User: What surface of the target does this binder cover?

Reply: The target is a SnoaL-like domain-containing protein from Betaproteobacteria, and the binder lays two helices across a patch of its strands, helices and loops that mixes aromatic and charged side chains. Every structure here is a prediction, and every binding outcome is inferred from those structures, never measured.

User: Here is the target: MKRIPTQTEWQALLDWYQTLTPDTLPDIGRYYAEEARFKDPFNDARGVARIQAVFRHMFQTLEHPRFTVIHALRDGDQAFITWDFHFLYAGRQMSIHGGSHLQFDADGKITLHRDYWDAAEELFEKIPLFGLPVAWLRKKLRVV

And the starting binder, our first baseline: ETDDEIFIREAGRTIDIIAGLKKLLKNEGLSDEQRDNLEWFLKFFTDILKSQIAIQEEAKAAEQ

Predicted complex (target, then binder):
Amino acid sequence: MKRIPTQTEWQALLDWYQTLTPDTLPDIGRYYAEEARFKDPFNDARGVARIQAVFRHMFQTLEHPRFTVIHALRDGDQAFITWDFHFLYAGRQMSIHGGSHLQFDADGKITLHRDYWDAAEELFEKIPLFGLPVAWLRKKLRVV
Amino acid sequence: ETDDEIFIREAGRTIDIIAGLKKLLKNEGLSDEQRDNLEWFLKFFTDILKSQIAIQEEAKAAEQ
Repeated sequence: MKRIPTQTEWQALLDWYQTLTPDTLPDIGRYYAEEARFKDPFNDARGVARIQAVFRHMFQTLEHPRFTVIHALRDGDQAFITWDFHFLYAGRQMSIHGGSHLQFDADGKITLHRDYWDAAEELFEKIPLFGLPVAWLRKKLRVV
Repeated sequence: ETDDEIFIREAGRTIDIIAGLKKLLKNEGLSDEQRDNLEWFLKFFTDILKSQIAIQEEAKAAEQ
């Protein structure tokens, strides 16, 4: 039996995402089930400890990573949020637009967190010489 | 699917991207700007691979 997060719990989660730091990351167990799964274009992590490590390494690699939630929608034990992810890396300011599908368990904790962002558009097509073939190949793979 | 199989798949994709970037960097026709951009992306994906490896090693240490 799955429970929807209360409005207070929901707002706390969104605030935690938008203000996330290495010091607040250890609070992840308040929001994620022990067996939760996180997926994005580069990661597929099972278990809260592994998810925490993914976020920890993000802070170790990127300068000033910050999420800004744009839209947050809930439907029962499901949610979808859209966001901008901003960071500095090797002297360049980056911005990635994406969204997250969240599912919750009976305790109101996240069991699934799947990030959707277009790695081809946001990263690969920006690589010199590489990006045009990637765009063309992506179109061909959709046909197959 | 096991955590080891997931790691092999995801790290494998990152390794392939890095190899592709290194191949492009051997192109003699690159402008200075193109070379700089390729090196930026090479560093970026190399750091992603390092993170993927570190996460896997941390998880295996915790399981023992």

What happens with I6V and I17V?

Reply: Changes are always in the binder, and the residues they touch are the target's. In the first helix, Ile6 rests against Asp44 and Arg46, and Ile17 against Phe124. The mutant is predicted to bind about as well, so the baseline stays. The valines keep Asp44 and Phe124, and losing Arg46 seems to cost little.

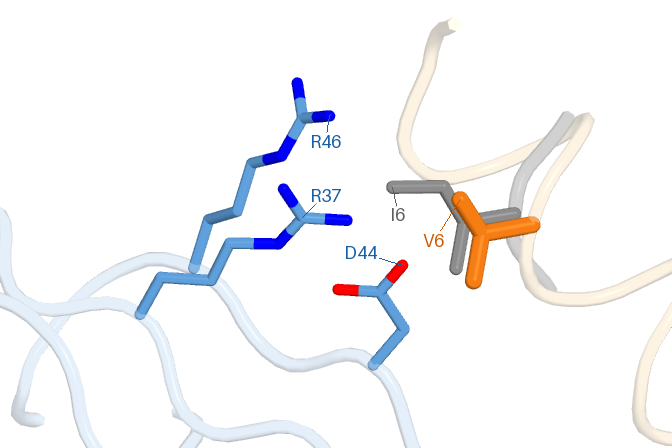
I6V near target Arg37, Asp44 and Arg46, with the old side chain gray, the new one orange and target residues blue. Only one of the repeated predictions is pictured each time, with dashes for its possible hydrogen bonds; some don't hold up in repeat predictions, and the text doesn't count them.

User: And D47M with I55D?

Reply: In the second helix, Asp47 touches Thr61 and hydrogen-bonds to Tyr89, while Ile55 lies against Ala53, Val54 and His57. Predicted binding is worse. The binder shifts, with Met47 meeting Tyr116 and Asp55 pairing with Arg114. Swapping polar and nonpolar character probably undermines the original placement.

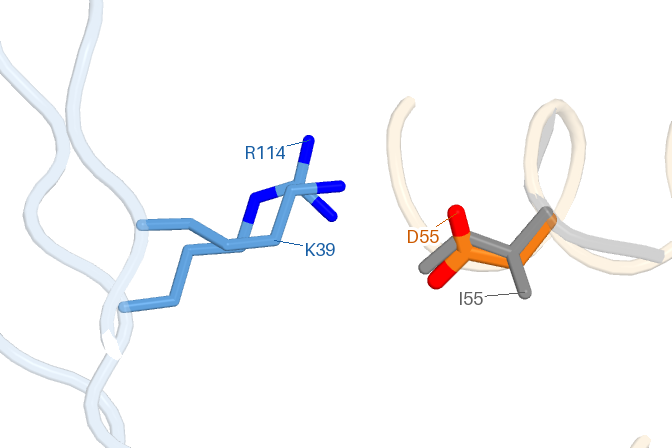
I55D near target Lys39 and Arg114, with the old binder laid onto the new pose.

User: What about K43V and A54T?

Reply: Lys43 leans on Tyr89 and hydrogen-bonds to it through side chain and backbone; Ala54 only grazes His57. This mutant is predicted to bind worse. Thr54 settles against His57, but valine cannot make the side-chain bond, and the binder's Phe44 loses its backbone bond to Tyr89. A looser hold on that tyrosine may be responsible.

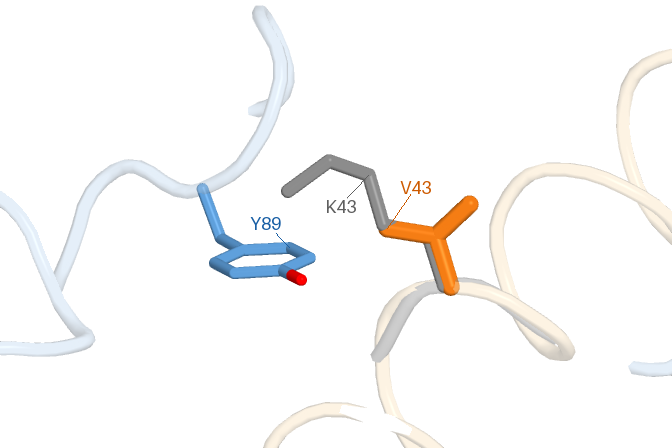
K43V beside target Tyr89.

User: How do I6Y and W40E fare?

Reply: Ile6 touches Asp44 and Arg46. Trp40, in the second helix, lies against Tyr89, Ala90, Arg92 and Met94 and hydrogen-bonds to the backbone of the first two. The prediction is far worse binding, with no reliable placement of the binder. Glutamate plausibly cannot replace the broad ring, though Tyr6 may contribute.

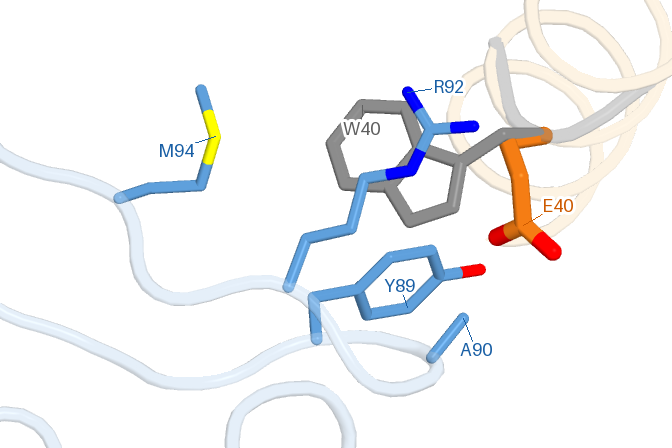
W40E laid onto the earlier pose, with target Tyr89, Ala90, Arg92 and Met94.

User: What do E10L and N37D do?

Reply: Glu10 sits near the similarly charged Asp44, while Asn37 hydrogen-bonds to Arg92 and touches Pro128. The mutant is predicted to bind better and becomes the baseline. Leu10 nestles against Asn43 and Asp44, and Asp37 forms a salt bridge with Arg92. Either relieving repulsion or pairing opposite charges could help.

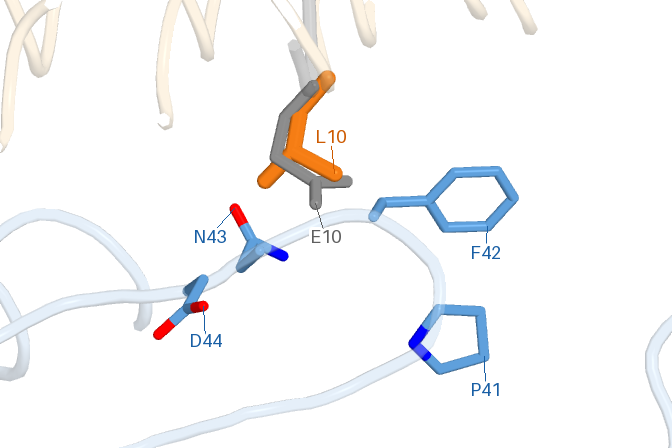
E10L beside target Pro41, Phe42, Asn43 and Asp44.

User: And L21V with S51L?

Reply: Leu21 touches Ile127; Ser51 contacts His57 and, in this baseline, hydrogen-bonds to Thr61. Together they are predicted to bind far worse. Val21 has no stable partner, the binder's Ile17 and Leu24 lose their hydrophobic contacts, and Leu51 keeps only His57. The missing Thr61 bond is one possible cause.

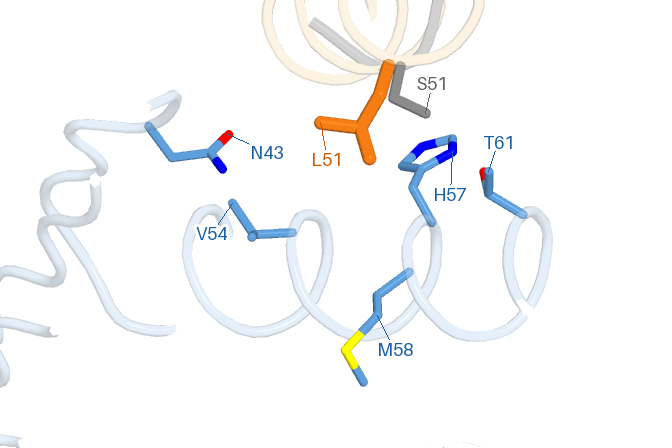
S51L among target Asn43, Val54, His57, Met58 and Thr61.

User: What about L10T and W40Q?

Reply: Leu10 covers Asn43 and Asp44, and Trp40 spans Tyr89, Ala90, Arg92 and Met94. Binding is predicted to be far worse. Thr10 only brushes the target, Gln40 keeps just Ala90, and neighboring binder residues lose packing against Phe87 and Tyr89. As with W40E, the large ring seems hard to replace, although neither mutant isolates it.

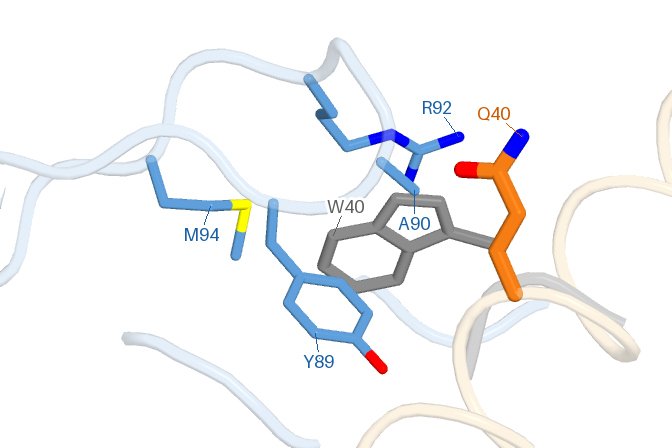
W40Q with target Tyr89, Ala90, Arg92 and Met94.

User: How about D3L and F44V?

Reply: Asp3 forms salt bridges with Arg46 and Arg50, while Phe44 fits against Phe87, Tyr89 and Leu123. This pair is predicted to bind far worse, and no dependable pose emerges. Losing the charge, the aromatic ring or both could explain it.

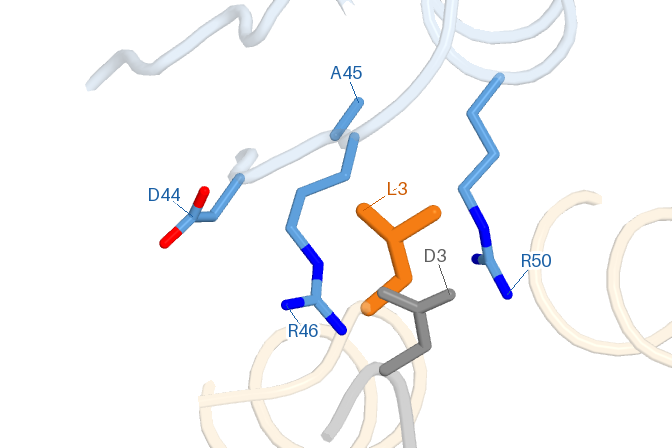
D3L laid onto the earlier pose, with target Asp44, Ala45, Arg46 and Arg50.

User: And D3W with I48L?

Reply: Asp3 bridges those two arginines, and Ile48 rests on Phe42. The mutant is expected to bind far worse. Leu48 still reaches Phe42, and Trp3 spreads over Asp44, Ala45, Arg46 and Arg50, but without salt bridges. The binder's Arg9 also loses its bridge to Asp44. Bulk appears a poor substitute for charge pairing here.

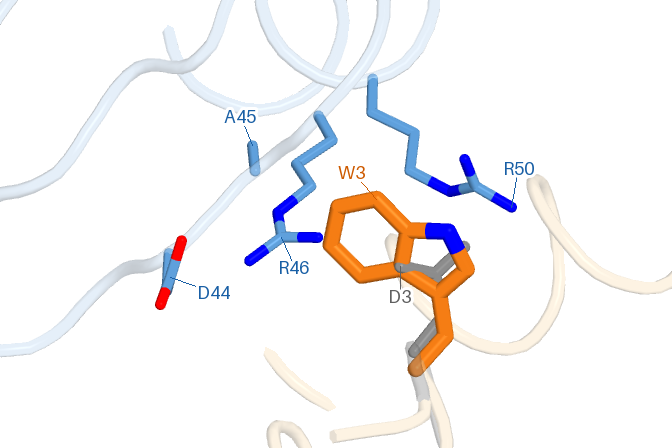
D3W against target Asp44, Ala45, Arg46 and Arg50.

User: What happens with D37N and S51D?

Reply: Asp37 pairs with Arg92 and touches Pro128; Ser51 meets His57 and Thr61. Predicted binding is essentially unchanged, and the baseline stays. Asn37 hydrogen-bonds to Arg92, and Asp51 keeps serine's contacts. This hints that Leu10 drove the earlier gain, unless Asp51 masks a loss.

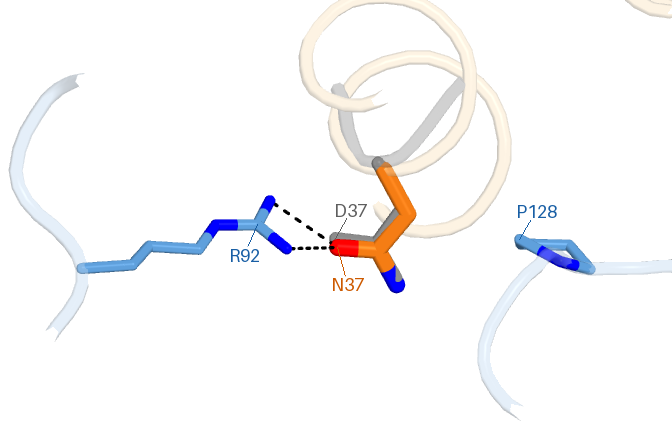
D37N with target Arg92 and Pro128.

User: What about Q34V and F45N?

Reply: Both are in the second helix, Gln34 against Pro128 and Phe45 against Phe42 and Phe124. The mutant is predicted to bind worse. Neither replacement holds a stable contact, and the binder's Ile17, Leu24 and Asp37 lose packing too. Small, polar asparagine probably suits those aromatic rings poorly.

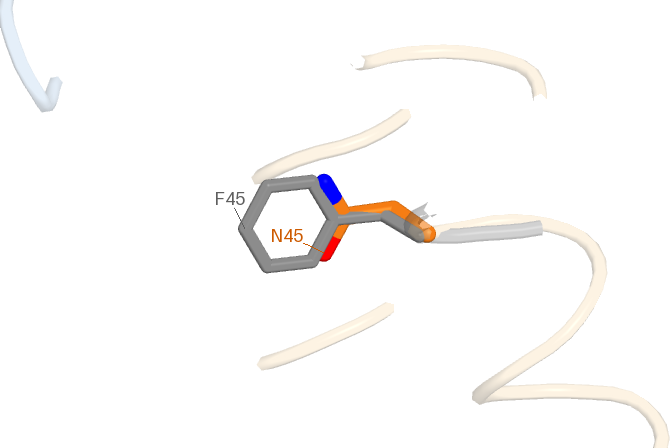
F45N, with the old binder laid onto the new pose and no target residue close enough to draw.

User: And F45M with E58N?

Reply: Phe45 touches those two phenylalanines, while Glu58 forms a salt bridge with Arg56 and a hydrogen bond with His57. Far worse binding is predicted. Met45 only skims Phe42, Asn58 scarcely reaches its partners, and contacts around Ile127 rearrange. Hydrophobicity alone may not suffice at position 45, and the lost salt bridge may add to the cost.

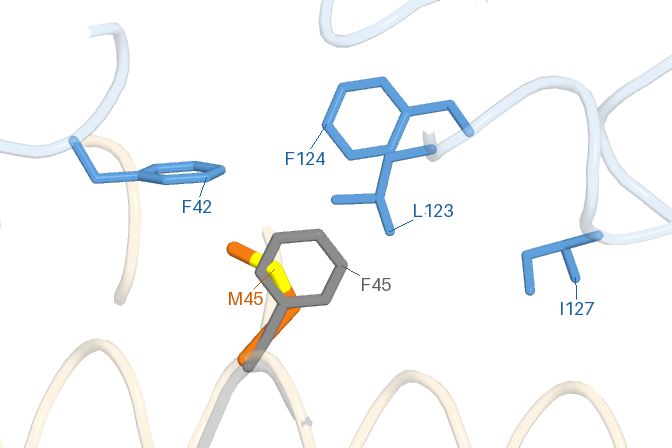
F45M near target Phe42, Leu123, Phe124 and Ile127.

User: How do F44L and A59W fare?

Reply: Phe44 meets Phe87, Tyr89 and Leu123, and Ala59 touches Arg50. They are predicted to bind worse. Leu44 retains only Tyr89; Trp59 lies on Arg50, which loses its hydrogen bond with the binder's Gln56. Like F44V, this suggests that smaller side chains underfill the site.

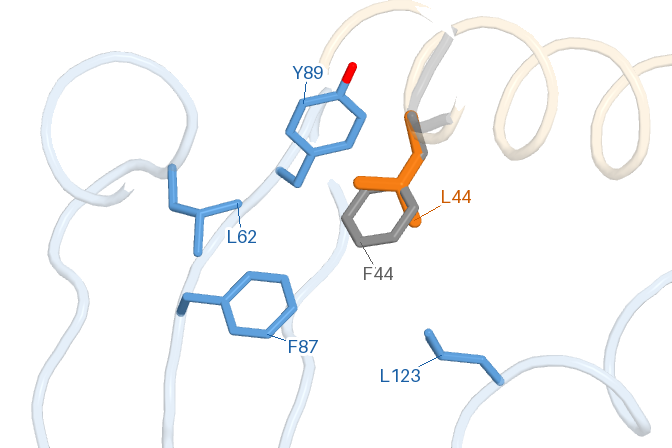
F44L among target Leu62, Phe87, Tyr89 and Leu123.

User: What about D3E and I48R?

Reply: Asp3 pairs with Arg46 and Arg50, and Ile48 sits on Phe42. The mutant is predicted to bind far worse. Glu3 bridges only to Arg50, Arg48 still touches Phe42, and the binder shifts, its first helix meeting Pro133 and Lys140. Glutamate's extra length or a charge beside the ring could be the cause.

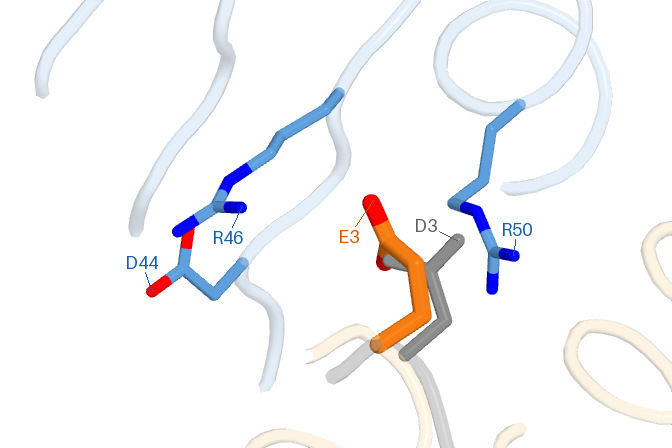
D3E with target Asp44, Arg46 and Arg50.

User: And G20E with F41L?

Reply: Gly20, in the first helix, has no stable partner; Phe41, in the second, touches Leu123, Lys126 and Ile127. Binding is predicted to be better, making this the baseline. Glu20 has no lasting contact either, Leu41 keeps only Ile127, and the binder's Trp40 gains Leu123, while its Ile17, Leu21 and Leu24 lose contacts. The contacts do not explain the gain, though glutamate generally favors helices more than glycine does.

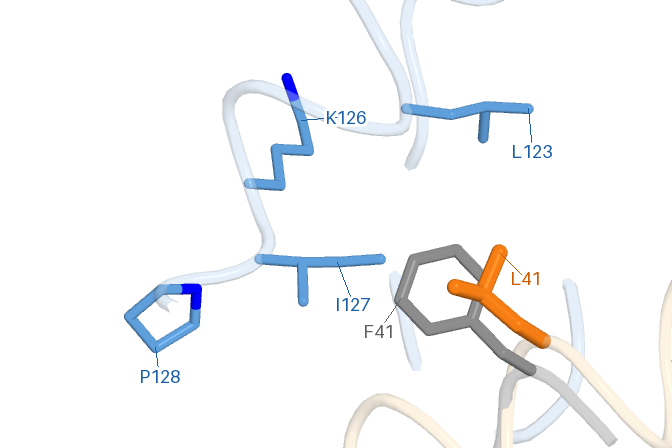
F41L beside target Leu123, Lys126, Ile127 and Pro128.

User: What do I6D and R13D do?

Reply: Ile6 now touches only Asp44, and Arg13, also in the first helix, has no consistent partner. The mutant is predicted to bind much the same, so the baseline holds. Asp13 stays unengaged, while Asp6 pairs with Arg46 but sits near the negative Asp44, effects that may cancel.

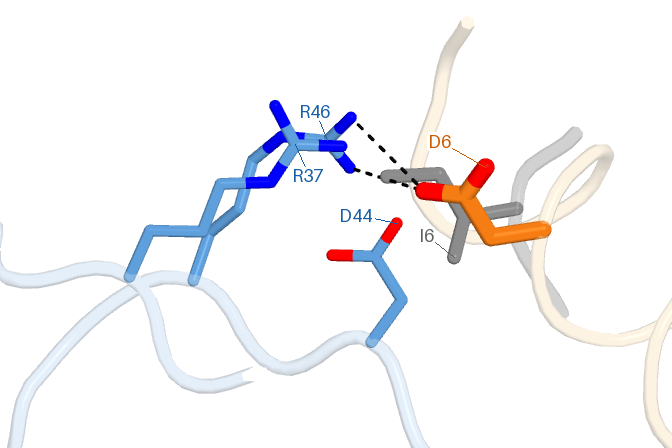
I6D near target Arg37, Asp44 and Arg46.

User: How about R13E and S51N?

Reply: Arg13 lacks a partner, and Ser51 touches His57 and hydrogen-bonds to Thr61. This mutant is predicted to bind better and becomes the baseline. Asn51 keeps both contacts, and Glu13 just reaches Lys140. Attraction to that lysine might help, but Asp13 brought no evident gain, so the reason is uncertain.

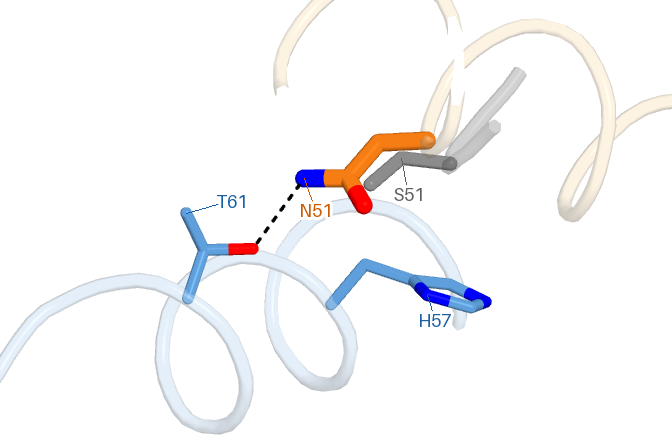
S51N with target His57 and Thr61.

User: Which design is best overall?

Reply: That mutant, which carries E10L, R13E, G20E, N37D, F41L and S51N and is predicted to bind far better than the start: ETDDEIFIRLAGETIDIIAELKKLLKNEGLSDEQRDDLEWLLKFFTDILKNQIAIQEEAKAAEQ

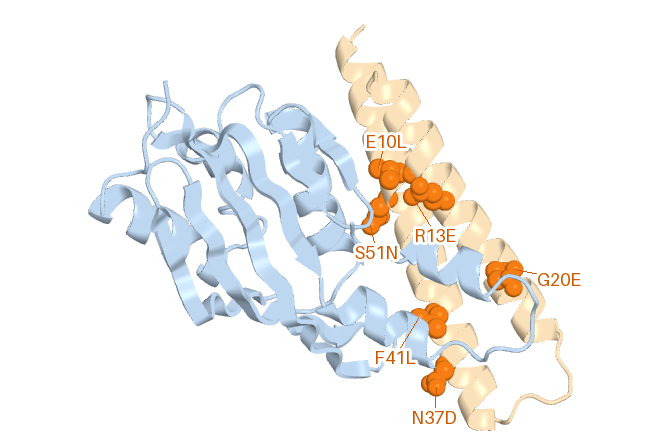
The final complex, with the target pale blue, the binder pale orange and side chains that differ from the start as orange spheres.

User: So what does this target want from a binder?

Reply: Changes came in pairs, so individual roles are inferences. The predictions favor large aromatics on the second helix: Trp40 and Phe44 around the target's Tyr89, and Phe45, with Ile48 nearby, on its Phe42. The binder's Lys43 and Asp47 add hydrogen bonds to Tyr89, while Ile55 supplies nonpolar packing against Ala53 and Val54.

Around that core, they favor acidic Asp3 facing the target's Arg46 and Arg50, Glu58 facing its Arg56, and uncharged Leu10 beside its Asp44. Binder positions 37 and 51 suit small polar side chains that bond to Arg92 and Thr61, respectively. Position 41 accepts leucine, 6 tolerates valine or aspartate, and 13 and 20 accept glutamate.

The predictions argue against shrinking the aromatics at 40, 44 and 45, replacing Asp3 or Ile48, charging position 55, or giving up the hydrogen bonds to Tyr89 and Thr61.